The starting design is a 73-residue minibinder with three helices, set against a helix-turn-helix protein from Actinomycetes.

Target sequence: MKLTDLKTSDQIVAERRRKDPEFREAWDRLAIAREIAVQVVRYRTDNDLSQRDLAERVGLKQPAVARLENAEIQPTLDTLAKLTRATGLAFAIGVAGGAVHLLPSHVADAA

Starting binder: SIIYYLSLYKKLKKEIEEAAKTGNEEGLVEIYKKLQEVFEELEKKGLEVFIIYALFYELFELVETKYREIEKQ

The two are predicted to dock like this:
């Protein structure tokens, strides 16, 4: 069996977006917030930190970290700056065609 | 629980990286099938685990990337 015999990640998400309007709205509405949240959660789990530990490092209150990690809000530029300073994460943001998105990680790392 | 899924995420990420390092295509396919089972579980739990779902989506993409890299060798 080869990987190409199985559904891709894009196909699985597209199917769920089609079947589940609440999922579609959440997935699409906060795409950049979701991408940032995933990186923050990944950083925290890779370093065995609690949300409180991360909040103390970044200079945020724990509820703010929780909302960020749940992709409930788009972070401000100031919040992003604090994150990169405290964690070493890097974000590259593209703004074009009326949209805002994260650029690939290799672009952010080159900066 | 969320703790369970975060532990599973870390375990599978390490397994993906090891399979990729050793060129183990069959291992990557087995991990990918496991990820599909996790997705089905997370879908049943709804949006309360939305970020966990997004985190596991990243592992899907990682397997896809590593598999393509092996095939190009």
């Amino acid at each position: 069996m080869k990987l190409t015999d199985l559904k891709t990640s894009d196909q699985i998400v597209a199917e769920r977006r089609r079947k589940d309007p609440e999922f579609r709205e959440a997935w699409d509405r906060l795409a950049i917030a979701r991408e940032i949240a995933v990186q923050v959660v990944r950083y925290r789990t890779d370093n065995d930190l609690s949300q409180r530990d991360l909040a103390e490092r970044v200079g945020l209150k724990q509820p703010a970290v929780a909302r960020l990690e749940n992709a409930e809000i788009q972070p401000t530029l100031d919040t992003l700056a604090k994150l990169t300073r405290a964690t070493g994460l890097a974000f590259a943001i593209g703004v074009a065609g009326g949209a805002v998105h994260l650029l690939p990680s290799h672009v952010a790392d080159a900066a | 629980s969320i703790i369970y899924y975060l532990s599973l995420y870390k375990k599978l990420k390490k397994e993906i990286e090891e399979a990729a390092k050793t060129g183990n295509e069959e291992g990557l396919v087995e991990i990918y099938k496991k990820l599909q089972e996790v997705f089905e579980e997370l879908e049943k739990k709804g949006l309360e685990v939305f970020i966990i779902y997004a985190l596991f989506y990243e592992l899907f993409e990682l397997v896809e990337t590593k598999y393509r890299e092996i095939e190009k060798q």

Binder helix 3 supplies most of the interface, with F50 and Y53 against target F23 and W27, and E58 paired with target R42. Helix 2 lies along the target's N-terminal stretch, while helix 1 reaches target R42, T45, D46 and D48.

All structures and binding changes here are computed, and none has been checked by measurement. Each step mutates the reference, the best binder so far.

## Step 1: Positions 55 and 64

Q: Does L55→R/E64→D reduce the binder's affinity?

A: Yes, predicted affinity falls, and no reliable pose emerges. In the reference, L55 grazes target V38, V41 and R42, while E64 hydrogen-bonds to target S9. Arginine may be repelled by R42, and the shorter aspartate may fall short of S9. The starting design stays.

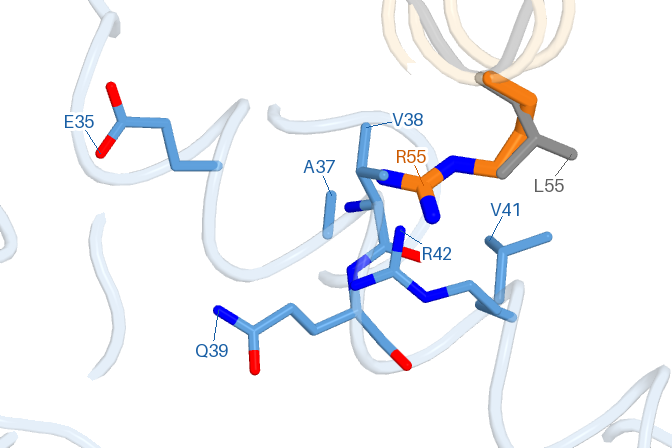
L55→R laid onto the earlier pose near target V38, V41 and R42, with the old side chain gray, the new one orange and target residues blue. These views use one predicted model apiece and draw its polar contacts as dashes; the text counts only contacts that most of the models share.

## Step 2: Positions 53, 54 and 63

Q: Could Y53→M/A54→L/V63→A give a tighter hold?

A: No, the predicted hold is looser and the pose uncertain. Y53 normally rests against target R16, F23 and W27, A54 against target R34, and V63 against target L3. Losing a ring, crowding a small site or trimming valine could each hurt. None is kept.

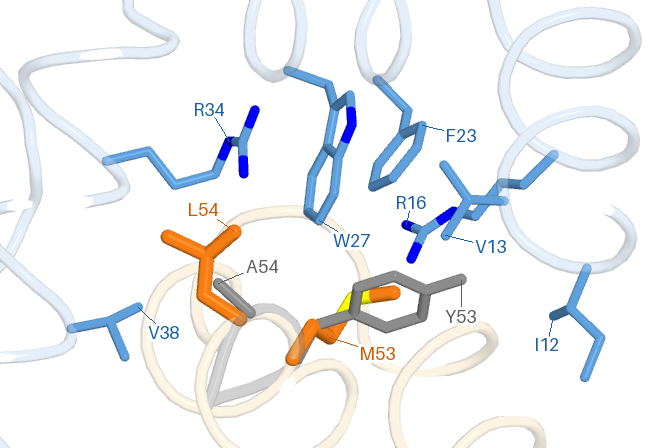
Y53→M/A54→L laid onto the earlier pose near target R16, F23, W27 and R34.

## Step 3: Positions 51 and 63

Q: What would you expect from I51→V/V63→H?

A: Expect roughly unchanged binding. V51 retains isoleucine's contacts with target A37 and V38 and adds N70, while H63 still meets target L3. Both sites appear to allow some variation, but the reference stays.

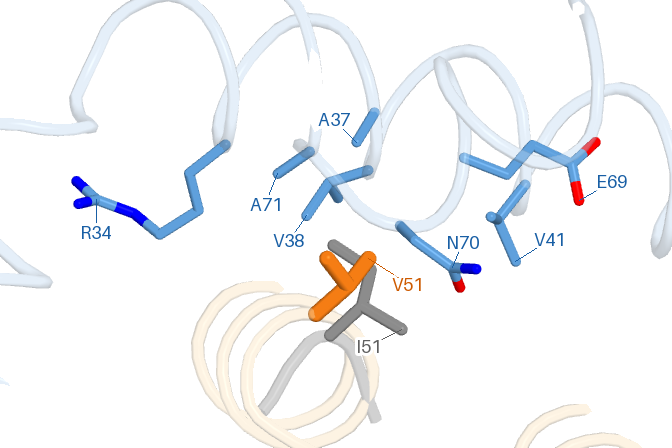
I51→V near target A37, V38 and N70.

## Step 4: Positions 29 and 54

Q: Does V29→D/A54→L weaken binding?

A: Yes, computed affinity decreases, with no dependable pose. Aspartate puts a charge where V29 covers the hydrophobic target M1 and L3. Leucine at 54 has now failed twice, suggesting little room beside target R34, though it is never tested alone. Both are dropped.

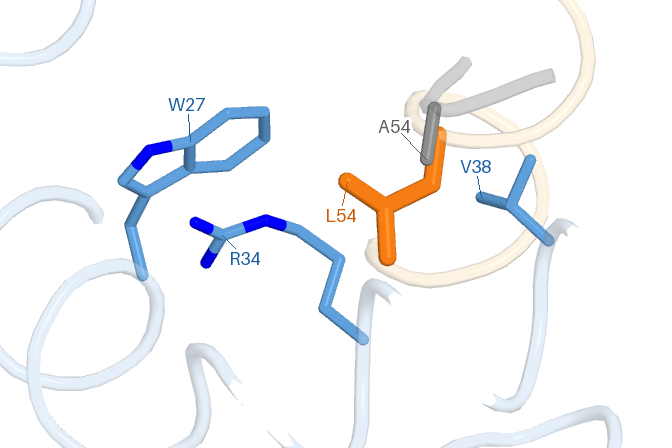
A54→L near target W27, R34 and V38.

## Step 5: Position 36

Q: Could Q36→M tighten the hold?

A: Yes, a tighter hold is predicted. On helix 2, Q36 only brushes target L6, K7 and I12, whereas methionine settles against L6. A flexible nonpolar chain probably suits that leucine better than an amide does. This variant becomes the reference.

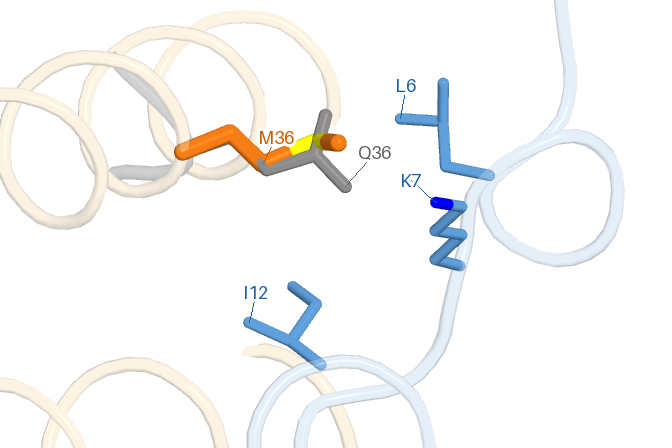
Q36→M near target L6, K7 and I12.

## Step 6: Position 50

Q: What would you expect if F50→A were applied?

A: Expect weaker binding, with no trustworthy pose. The F50 ring nestles among target F23, A26, W27 and R34, a space that alanine's methyl group cannot fill. This lone mutation points to F50 as an anchor, and phenylalanine stays.

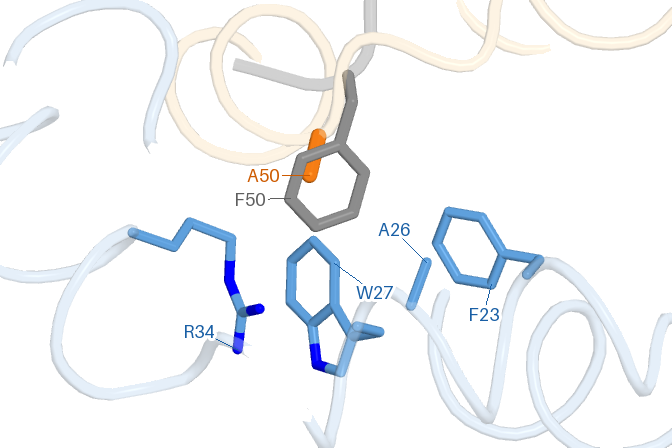
F50→A near target F23, A26, W27 and R34.

## Step 7: Positions 13, 53 and 58

Q: Does K13→R/Y53→F/E58→D lower affinity?

A: No, predicted affinity rises sharply. R13 keeps the salt bridge to target D46 and now lies against target R42. F53 retains tyrosine's partners and adds target V13, so shedding the hydroxyl may suit this largely nonpolar patch. D58 preserves the salt bridge to R42, and binder F50 gains target L30. Credit cannot be divided here, and all three enter the reference.

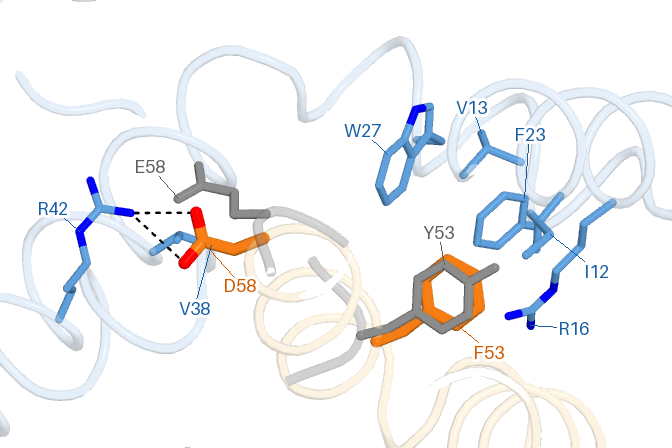
Y53→F/E58→D near target V13, F23, W27, V38 and R42.

## Step 8: Positions 33 and 47

Q: Could K33→R/L47→V strengthen the binder's grip?

A: No, the modelled grip is much looser. K33 rests on target M1, which arginine only skims. In the loop, V47 still meets target E22 and F23, but binder F50 loses target L30 and F53 loses target R16. The shorter residue may shift the nearby rings. Neither mutation is kept.

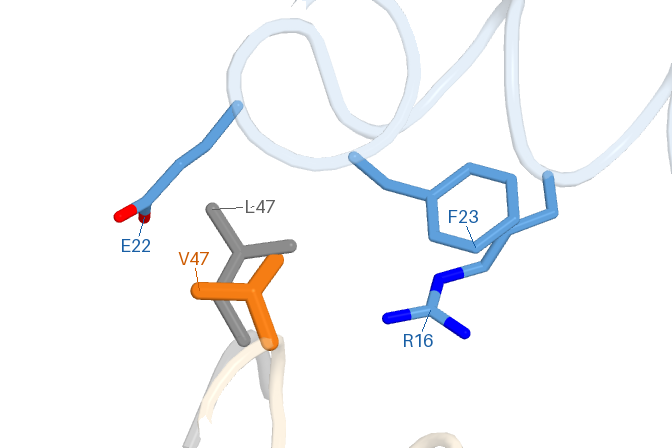
L47→V near target R16, E22 and F23.

## Step 9: Positions 9 and 64

Q: What would you expect from Y9→F/E64→R?

A: Expect much weaker binding. Position 9 makes little contact with either ring. R64 lies against target L3 and T8 but gives up glutamate's hydrogen bonds to the side chain and backbone of target S9. Binder Y32 also loses its bond to S9, although E61 gains one. Disturbing this network is the likelier cause, and the reference stays.

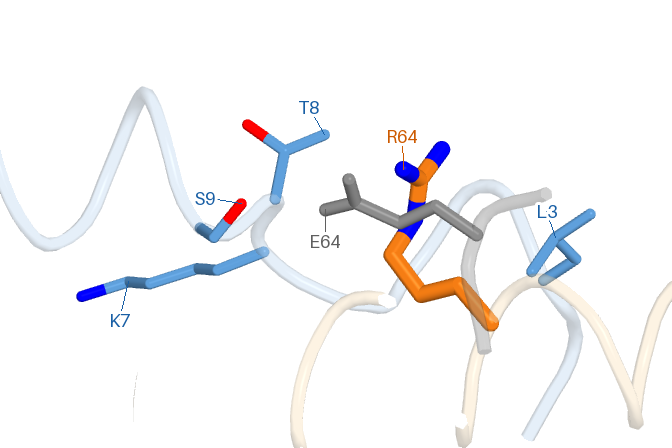
E64→R near target L3, T8 and S9.

## Step 10: Positions 39 and 61

Q: Does F39→N/E61→Q cost the binder affinity?

A: No, computed affinity increases. N39 gives up most of phenylalanine's contact with target I12, while neutral Q61 removes a negative charge beside target D10. Relief of that repulsion plausibly outweighs the lost packing. Both mutations join the reference.

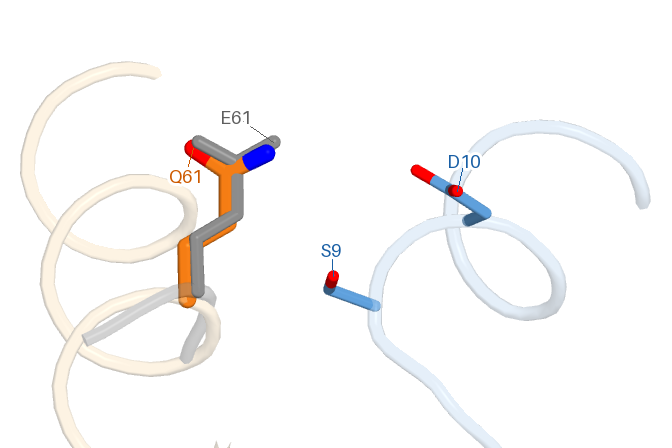
E61→Q near target S9 and D10.

## Step 11: Positions 46, 60 and 67

Q: Could G46→W/F60→K/Y67→L produce a tighter hold?

A: No, the predicted hold is far looser, and the pose is unresolved. Tryptophan may crowd the loop near target R16. Lysine replaces a ring lying on target S9 and I12, and leucine cannot make tyrosine's hydrogen bond to the target L3 backbone. Any could be responsible, and all are dropped.

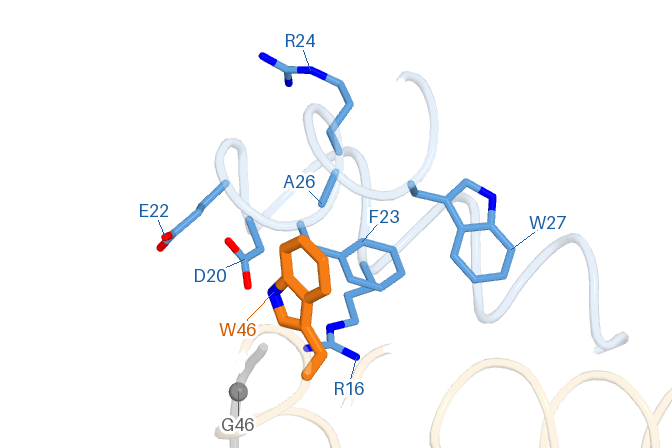
G46→W laid onto the earlier pose near target R16, E22 and F23.

## Step 12: Position 58

Q: What would you expect if D58→Q were applied?

A: Expect far weaker binding. Glutamine still touches target V38 but loses the salt bridge to target R42. Since glutamate and aspartate both form that bridge, negative charge appears to be the key feature. D58 stays.

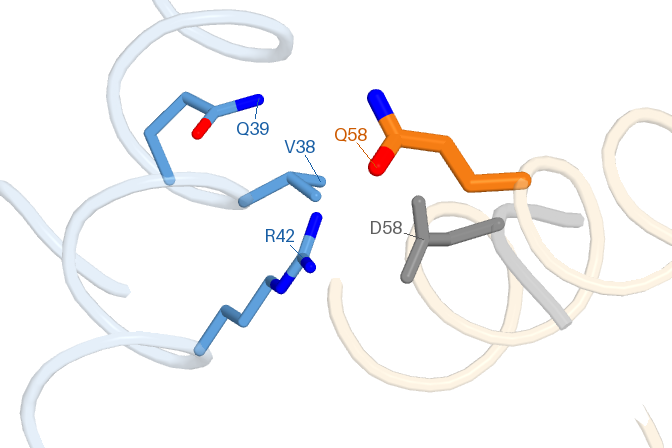
D58→Q near target V38 and R42.

## Step 13: Position 43

Q: Does E43→D reduce affinity?

A: No, predicted affinity holds steady. Both acids lie against target R16, and the shorter one moves its salt bridge from target K19 to R16. One pairing seems to replace the other, and the reference keeps E43.

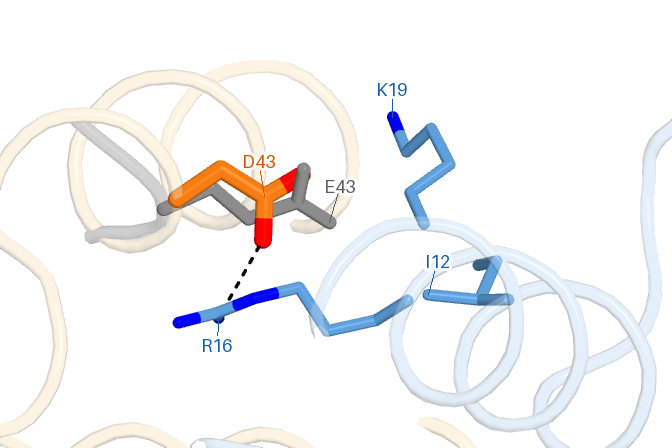
E43→D near target R16 and K19.

## Step 14: Positions 10 and 54

Q: Could K10→F/A54→S tighten the hold?

A: No, a much looser hold is predicted. F10 adds target V41 to lysine's contact with target T45, and S54 presses more closely on target R34. However, binder I51, F53 and L55 lose target A37, R16 and V41, respectively. Either the new ring or the hydroxyl may unseat helix 3. Both are discarded.

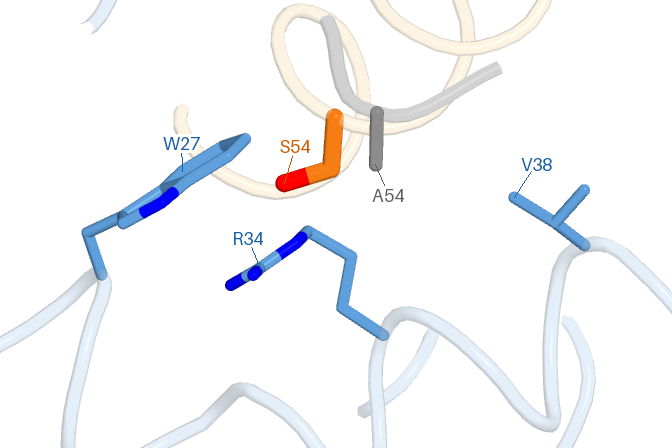
A54→S near target W27, R34 and V38.

## Step 15: Positions 43, 47 and 55

Q: What would you expect from E43→M/L47→A/L55→A?

A: Expect much weaker binding. M43 touches target E15 and R16 but forms no salt bridge. A47 lets go of target E22, F23 and A26, and A55 loses target V41 and most contact with V38. New contacts elsewhere apparently cannot offset these losses, so the reference stays.

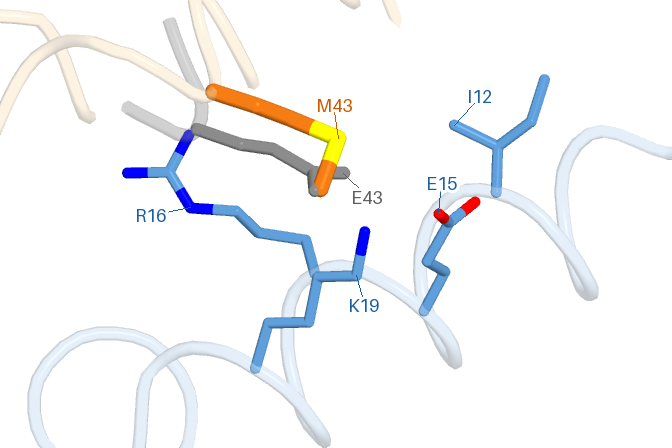
E43→M near target E15, R16 and K19.

## Step 16: Position 61

Q: Does Q61→R weaken binding?

A: No, computed affinity is about the same. Q61 lightly touches target S9 and D10, whereas arginine forms a salt bridge with target E35. Binder E43 meanwhile loses its bridge to target K19, perhaps cancelling the gain. Q61 stays.

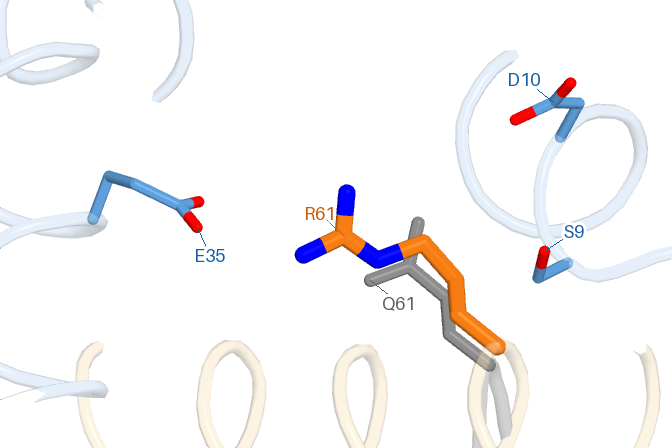
Q61→R near target S9, D10 and E35.

## Step 17: Positions 51 and 57

Q: Could I51→M/Y57→I give a firmer hold?

A: Yes, the modelled hold is firmer. The longer M51 keeps target A37 and N70 and also reaches R34 and A71. I57 keeps target V13 but gives up tyrosine's contacts with S9 and W27 and its hydrogen bond to D10, while binder A54 settles against W27. Methionine's reach may explain the gain, though neither mutation is isolated. Both enter the reference.

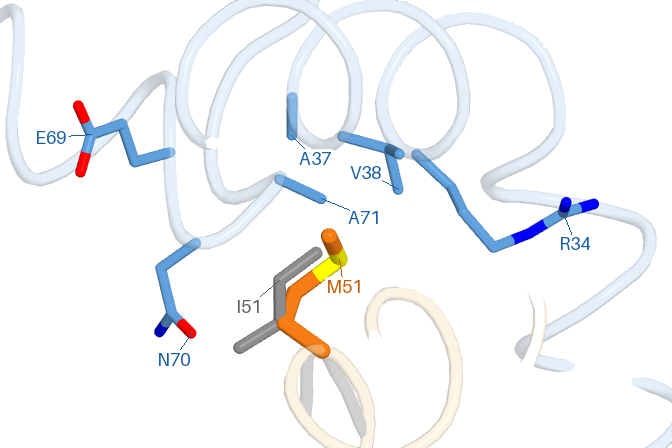
I51→M near target R34, A37, N70 and A71.

## Step 18: Positions 2 and 13

Q: What would you expect from I2→F/R13→K?

A: Expect similar binding. Neither residue at position 2 makes lasting target contact. K13 packs less closely than arginine but keeps the salt bridge to target D46. This hints that step 7 owes more to positions 53 and 58. The reference is unchanged.

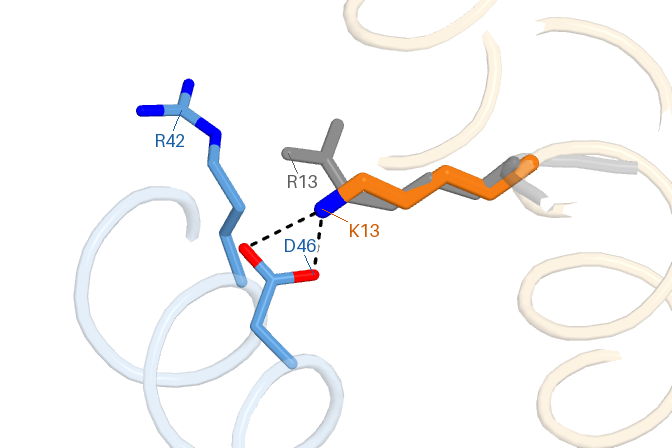
R13→K near target R42 and D46.

## What the target wants

The best design comes from step 17 and carries K13→R/Q36→M/F39→N/I51→M/Y53→F/Y57→I/E58→D/E61→Q. It is predicted to bind far better than the start, with a confidently modelled interface.

Final binder: SIIYYLSLYKKLRKEIEEAAKTGNEEGLVEIYKKLMEVNEELEKKGLEVFMIFALFIDLFQLVETKYREIEKQ

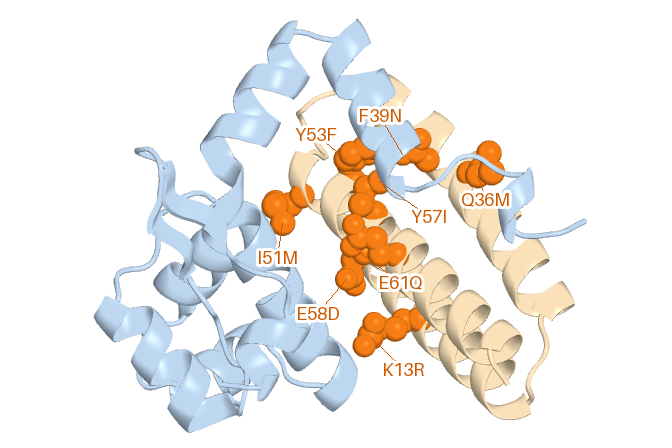
The final complex, with the target pale blue, the binder pale orange and side chains that differ from the start as orange spheres.

The predictions favor a hydrophobic core, with phenylalanines at binder positions 50 and 53 against target F23 and W27, leucines at 47 and 55, methionine at 51 and a small alanine at 54. Along the target's N-terminal stretch, they favor methionine at 36 and retaining V29, Y32, F60 and Y67.

Around that core, they favor an acid at 58 for target R42, either acid at 43 for target R16 or K19, either arginine or lysine at 13 for target D46, and glutamate at 64 for target S9. Position 61, near target D10, appears best neutral or positive.

The clearest things to avoid are removing the ring at 50 and neutralizing 58, each predicted to weaken binding on its own. Shortening 47 or replacing A54, L55 or E64 also looks unfavorable, although that evidence comes only from combined mutations.